# Side-chain chemistry at a nanobody interface with ribosomal protein uS17

The site on small ribosomal subunit protein uS17 from *Syntrophotalea carbinolica* posed a mixed chemical problem. Its strands carried valine and isoleucine, its loops were rich in charged and amide groups, and its C-terminal tail was hydrophobic. A binder had to cover nonpolar surface while satisfying the polar groups beside it.

Target sequence: MSKIRGNRKTRVGVVISDKMDKTVVVKVDQMVKHPIYKKYIKRRVTFKAHDEENRCNVGDKVSVVETRPLSRDKRWRVREILEKNVIL

Starting nanobody: QVQLVESGGGLVQAGGSLRLSCAASGYTSSIAQMGWYRQAPGKERELVAGISLGRGTPYYADSVKGRFTISRDNAKNTVYLQMNSLKPEDTAVYYCAARLYFDPDGAYWGQGTQVTVSS

Predicted starting complex, target first:
């Protein structure tokens, strides 16, 4: 019987680069509380996520999960493609 | 900005072949994907084929698999659509399209090139 791991952070974002082998850049919008105005604002972050099978293309909506560092800049992996955004 | 110019369309008999070209200019290093859509009169525009310029992975609509081949020449910033075994139902205006890295919400479109397949 496998144990369910503890809460690893997950995020939903959009692939904005698929240039690298087995790696995509994902854009995630975060809601953060502005320290002065005390209201939430949208803040954009980007990070690299592992895409073992090279399945993701720019424009795809994906679910990513936090993982052990796979490289200096890669601490996320693609869990699931939620929507394929085929511009073409 | 990115500009796309299609060429290679024309009139061909059923069973024949055509090769479409789409030359990109402007900020071409920012292009993540290029591809082809087509629109026949009275029909919605439909995807024909596309290619990721980062990975080179092609994608085809089911209706053209095995007959059409998309390829790229990165040195010329040009994408090609080789159309073999053409059928009258392939008659349409063919549009080149491009999507940029880091700006996935929009697409750039060419003006289109007519392909007419006679029986």
């Amino acid at each position: 019987m496998s144990k369910i791991r503890g809460n690893r952070k997950t995020r939903v974002g959009v692939v904005i680069s698929d240039k690298m082998d087995k790696t995509v850049v994902v854009k995630v919008d975060q809601m953060v509380k502005h320290p002065i105005y005390k209201k939430y604002i949208k803040r954009r972050v980007t990070f690299k996520a592992h895409d073992e099978e090279n399945r993701c293309n720019v424009g795809d909506k994906v679910s990513v999960v936090e993982t052990r560092p796979l490289s200096r800049d890669k601490r996320w992996r693609v869990r699931e493609i939620l929507e394929k955004n085929v511009i073409l | 900005q990115v500009q796309l110019v299609e060429s290679g369309g024309g009139l061909v008999q059923a069973g024949g072949s055509l090769r479409l070209s789409c030359a990109a200019s402007g900020y071409t290093s920012s292009i993540a994907q290029m591809g082809w859509y087509r629109q026949a009169p009275g029909k919605e525009r439909e995807l024909v084929a596309g290619i990721s310029l980062g990975r080179g992975t092609p994608y085809y609509a089911d209706s053209v698999k095995g007959r059409f081949t998309i390829s790229r020449d990165n040195a010329k910033n040009t994408v090609y659509l080789q159309m073999n075994s053409l059928k009258p139902e392939d008659t349409a205006v063919y549009y080149c399209a491009a999507r940029l890295y880091f700006d996935p919400d929009g697409a750039y479109w060419g003006q289109g090139t007519q392909v007419t397949v006679s029986s």

All structures and binding outcomes were computed, and none was measured. Numbering runs sequentially along each chain, without an antibody scheme. Each candidate was made from, and compared with, the best design so far, termed the working design. Mutations always refer to the binder.

## R55→I

R55→I, in CDR2, was predicted to improve binding. The arginine had formed a salt bridge with target D51 and hydrogen bonds to the surrounding loops. Isoleucine instead packed against target K19, M20, D21 and N54, while its backbone bonded to that of D18. Binder T57 also gained a hydrogen bond to target N57. Packing may have compensated for the lost polar network, and this candidate became the working design.

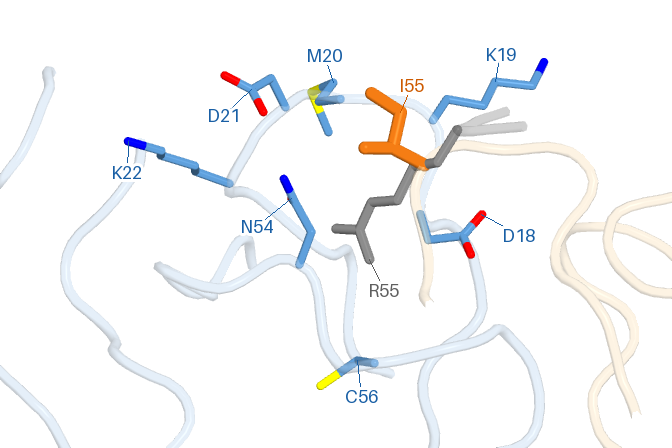
R55→I beside target D18, K19, M20 and N54, with the old side chain gray, the new one orange and target residues blue. Each close-up shows one of several predicted models, with close polar atoms joined by dashes; the description keeps to bonds found in a majority of the models.

## S52→Y

Predicted binding fell sharply with S52→Y in CDR2. Serine had hydrogen-bonded to target D18, whereas the tyrosine variant could not be placed reliably. The larger ring may have been hard to accommodate in this background.

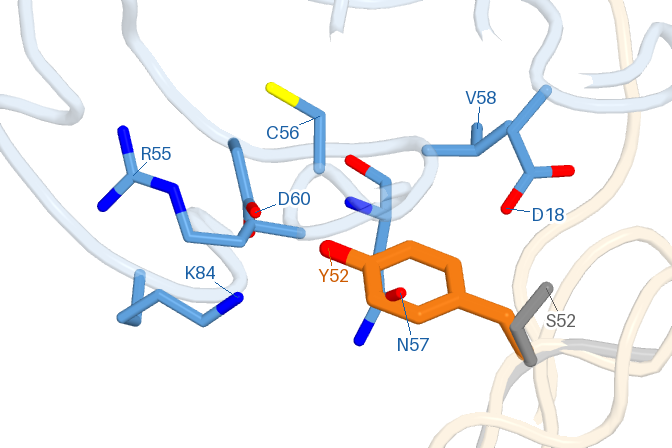
S52→Y laid onto the earlier pose, near target D18 and N57.

## G54→V and Y101→D

Together, G54→V and Y101→D greatly reduced predicted binding, leaving no credible complex. Binder G54 had grazed target D18, and Y101 in CDR3 had packed against target S17, K19 and V58. Either restricting the flexible glycine turn or exchanging a ring for a carboxylate could have been responsible.

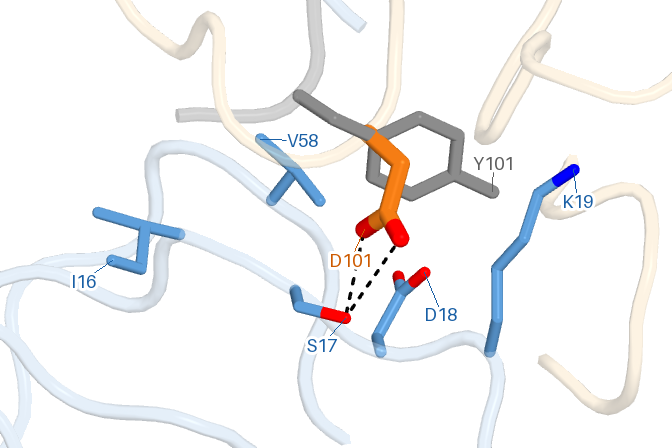
Y101→D beside target S17, K19 and V58.

## M34→V, I55→R, Y59→V and A107→G

The combination of M34→V, I55→R, Y59→V and A107→G improved predicted binding. The restored arginine kept the backbone bond to target D18 and formed a salt bridge with D21. Binder positions 59 and 107 gave up packing on target K84 and I87, respectively, and position 34 remained without stable contact. Meanwhile, binder G56 bonded to target D18 and W109 packed on target L88. No single mutation could be credited, and all four entered the working design.

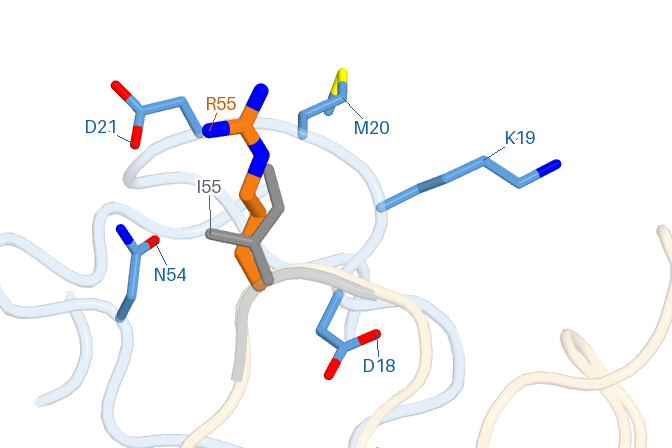
I55→R beside target D18, D21 and N54.

## S52→I, A98→S, R99→Y and P104→T

S52→I, A98→S, R99→Y and P104→T were predicted to impair binding severely, and no reliable arrangement emerged. Binder A98 had only brushed the target, but S52 had bonded to target D18, R99 to the backbone of target V58 and V86, and P104 had packed on target V14 and I16. Several interactions were thus disturbed at once.

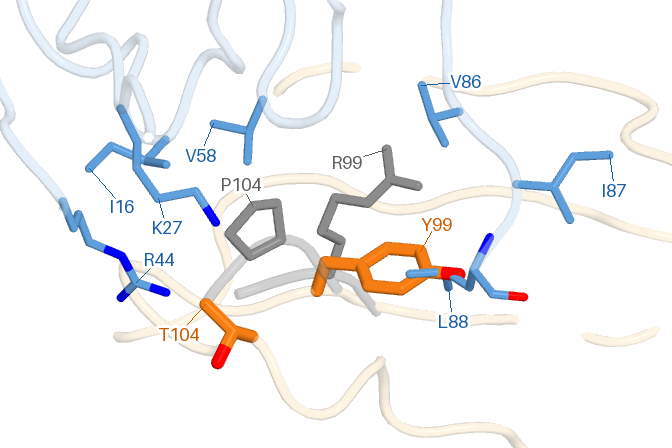
R99→Y and P104→T laid onto the earlier pose, near target I16, V58, V86 and L88.

## S52→A, V59→Y, R99→I and F102→Y

Predicted binding was reduced by S52→A, V59→Y, R99→I and F102→Y. Alanine lost the bond to target D18, and isoleucine packed on target I87 but could not replace the arginine's hydrogen bonds. Binder Y59 packed on target K84, Y102 preserved the phenylalanine's contacts, and R55 lost its salt bridge. The polar losses plausibly outweighed the added packing.

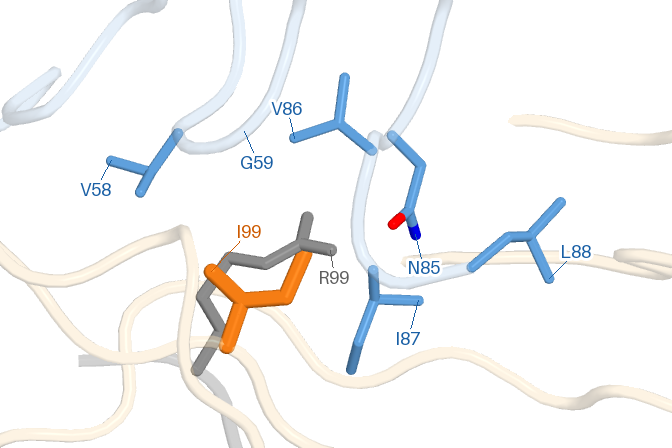
R99→I beside target V58, V86, I87 and L88.

## S52→Y

Introduced into the current working design, S52→Y strongly reduced predicted binding. Tyrosine gave up the serine's bond to target D18, packed on target N57 and bonded to the backbone of N85. Binder R55 shifted from target D21 toward N54 and C56. The new contacts apparently did not make up for those lost.

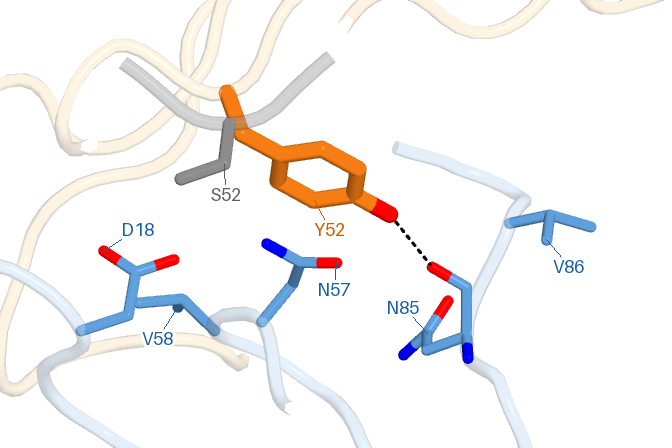
S52→Y near target D18, N57 and N85.

## T57→I

T57→I, in CDR2, caused a large drop in predicted binding. Threonine had hydrogen-bonded to the backbone of target N54 and, through its own backbone, to target N57. Isoleucine merely grazed N54, and binder S52 and R55 lost bonds to target D18. Since both side chains are β-branched, the hydroxyl probably helped to position the loop.

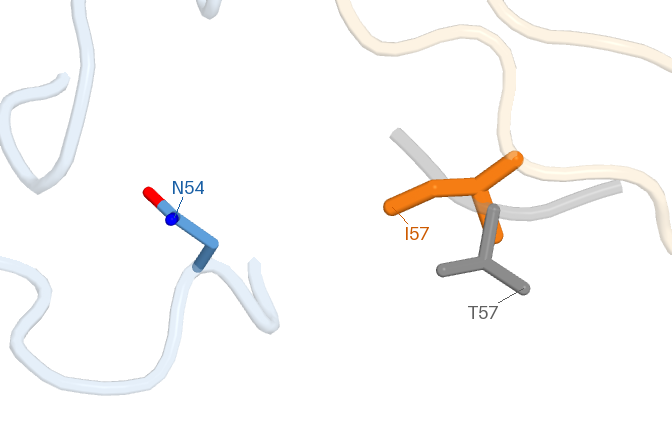
T57→I near target N54, with the old binder laid onto the new pose.

## F102→I

Binding was predicted to be far weaker with F102→I in CDR3. Phenylalanine had packed on target I16 and S17 and formed a backbone-to-backbone bond with I16. Isoleucine kept no stable contact, and binder P104 also left I16, although contacts with target I87 increased. Hydrophobicity alone seemed insufficient to hold this loop against the strand.

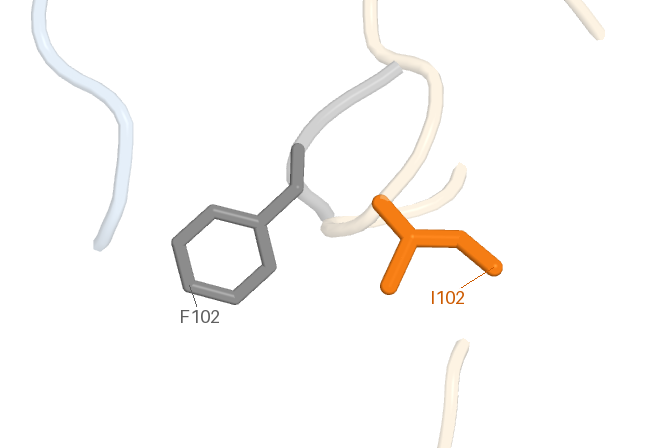
F102→I with the old binder laid onto the new pose and no target residue close enough to be drawn.

## G50→A and S52→Y

Pairing G50→A with S52→Y improved predicted binding. Tyrosine again traded the bond to target D18 for packing on N57, while alanine brought position 50 into light contact with target V86. Binder Q33 gained a bond to the V86 backbone, and R55 moved its salt bridge from target D21 to D51.

Because S52→Y alone had greatly impaired predicted binding in the same parent, G50→A made the difference in the tyrosine's presence. Its slight contact hardly explained this, though it may have steadied CDR2. Both mutations joined the working design.

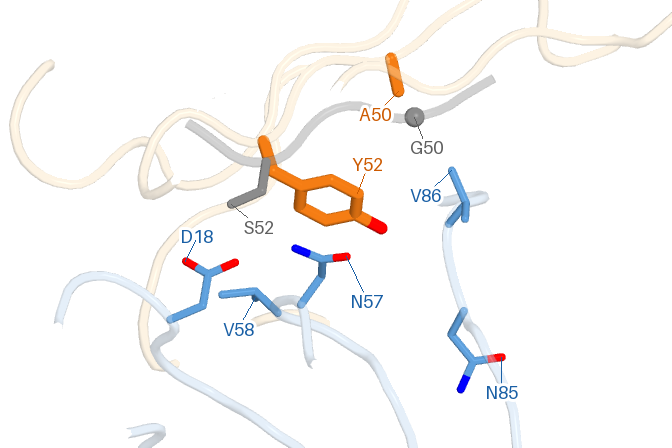
G50→A and S52→Y near target D18, N57 and V86.

## F102→L and P104→D

F102→L with P104→D lowered predicted binding steeply and yielded no dependable complex. Both original residues had packed on target I16. Removing the aromatic ring and bringing charge toward a nonpolar side chain were each plausible causes.

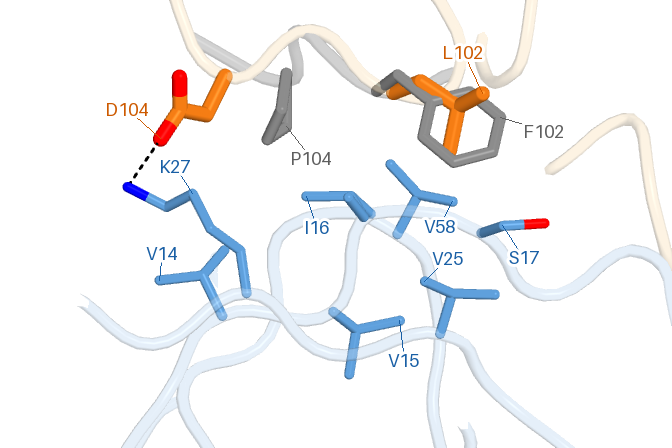
F102→L and P104→D beside target V14, I16 and S17.

## A98→F

A98→F, at the base of CDR3, was predicted to impair binding greatly. Like alanine, phenylalanine only brushed target L88. Binder Q33 and V59 lost contact with target V86, and L47 with I87, despite new packing by binder Y37 and F102. The added bulk may have acted indirectly, by displacing neighbours.

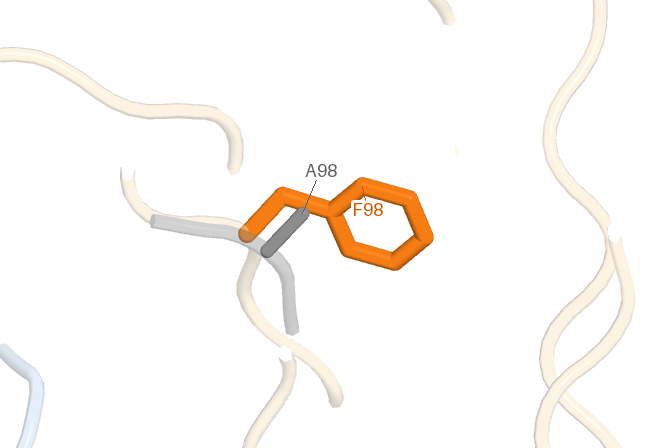
A98→F, with no target residue close enough to be drawn.

## Y101→Q and G107→D

Predicted binding was much reduced by Y101→Q and G107→D, with no trustworthy pose. The mutations removed the ring lying on target S17, K19 and V58 and added charge near target L88. Their effects could not be separated.

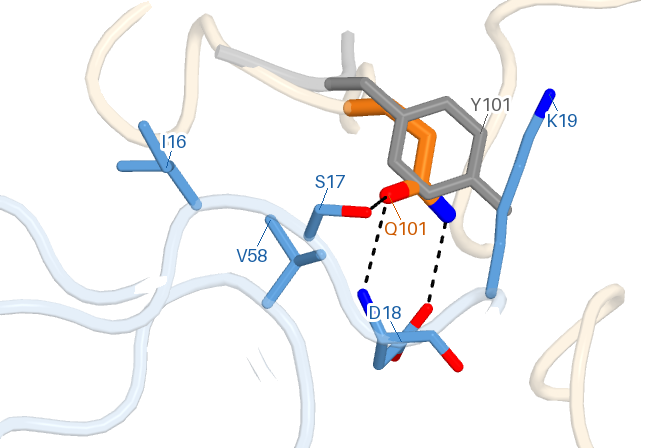
Y101→Q beside target S17, K19 and V58.

## Q33→L, Y52→Q, R55→K and R99→Q

Q33→L, Y52→Q, R55→K and R99→Q brought a large loss of predicted binding, and the binder could not be positioned with confidence. Binder Y52 had packed on target N57, and the other three residues had all bonded to target backbone. Leucine has no side-chain donor, and neither lysine nor glutamine reproduces arginine's broad guanidinium group.

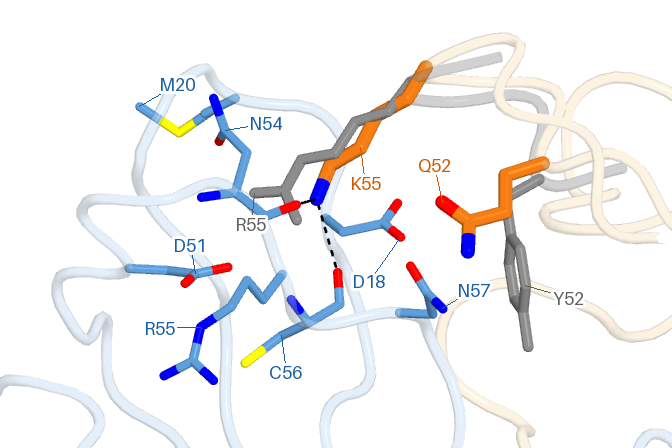
Y52→Q and R55→K near target D18, D51, N54 and N57.

## Y52→Q, R55→K, L100→V and F102→Y

With Y52→Q, R55→K, L100→V and F102→Y, predicted binding was reduced. Glutamine still packed on target N57, position 100 still grazed target V58, and Y102 retained the contacts with target I16. Lysine bonded to the backbone of target D18, K19 and M20 but lacked the salt bridge to D51, a possible source of the loss.

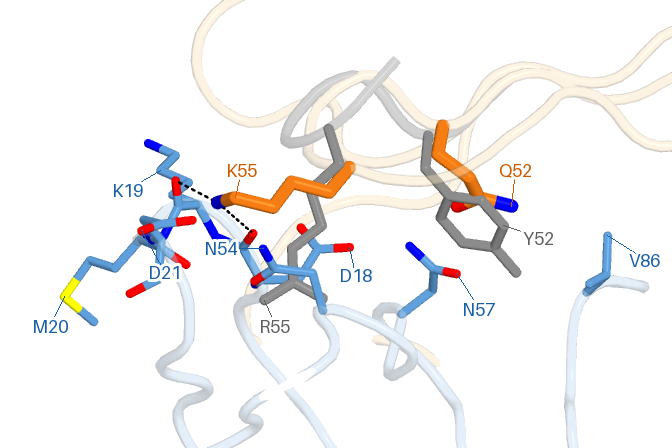
Y52→Q and R55→K near target D18, K19, M20 and N57.

## Y52→A and V59→Y

Y52→A and V59→Y were predicted to impair binding substantially. Alanine barely reached target D18 and N57, while tyrosine packed on target V86 as valine had. Lost packing on N57 was the clearest change, although bulk at position 59 may also have contributed.

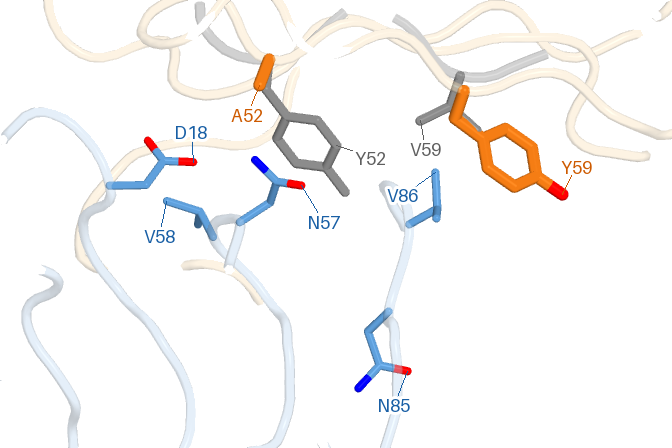
Y52→A and V59→Y near target N57 and V86.

## S29→G, Y52→R, R55→F and R99→I

Predicted binding dropped heavily with S29→G, Y52→R, R55→F and R99→I, and no convincing complex resulted. Binder S29 had scarcely touched target K19, but the other mutations removed the ring on target N57 and both hydrogen-bonding arginines. Individual responsibility remained unresolved.

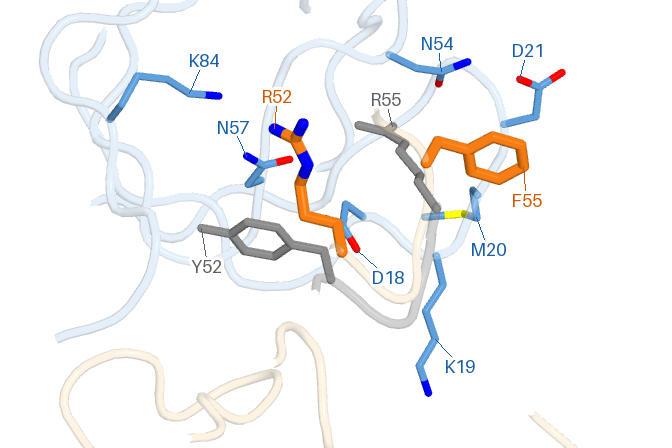
Y52→R and R55→F near target D18, M20, N54 and N57.

## The final design

The best design was the candidate that introduced G50→A and S52→Y. It also carried M34→V, Y59→V and A107→G, with arginine restored at position 55. Its predicted binding was far better than that of the starting nanobody, although the modelled interface was only moderately confident.

Final sequence: QVQLVESGGGLVQAGGSLRLSCAASGYTSSIAQVGWYRQAPGKERELVAAIYLGRGTPVYADSVKGRFTISRDNAKNTVYLQMNSLKPEDTAVYYCAARLYFDPDGGYWGQGTQVTVSS

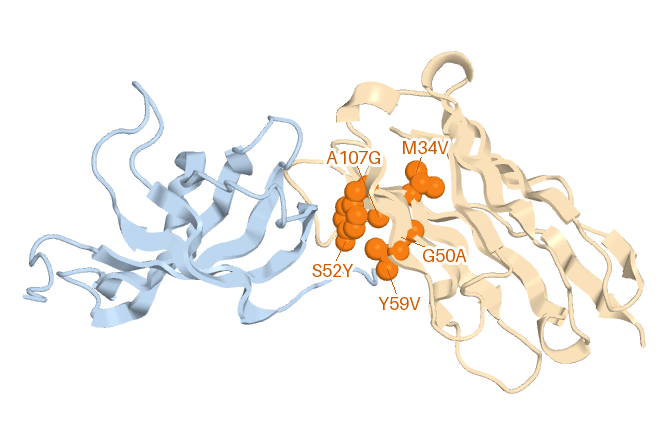
The final complex, with the target pale blue, the binder pale orange and side chains that differ from the start as orange spheres.

## What the target asked of a binder

Along target I16–K19 and V58, the predictions favoured aromatic residues at binder positions 101 and 102, with proline at 104. The evidence was most direct for F102. Around target V58 and the tail, they favoured backbone hydrogen bonds from binder R99, Q33 and Y37, supported by packing from L47, V59 and W109, although these contributions were not isolated.

At the acidic loops, the preferred CDR2 combined T57, an arginine at 55 reaching target D51, and a tyrosine at 52 on target N57. Arginine was not indispensable, since isoleucine had outperformed it in the starting background, and tyrosine was favoured only alongside A50.

The predictions argued against isoleucine at 57 or 102 and bulk at 98. Less directly, they disfavoured replacing R99 or Y101 and placing aspartate in CDR3 beside the target's nonpolar residues.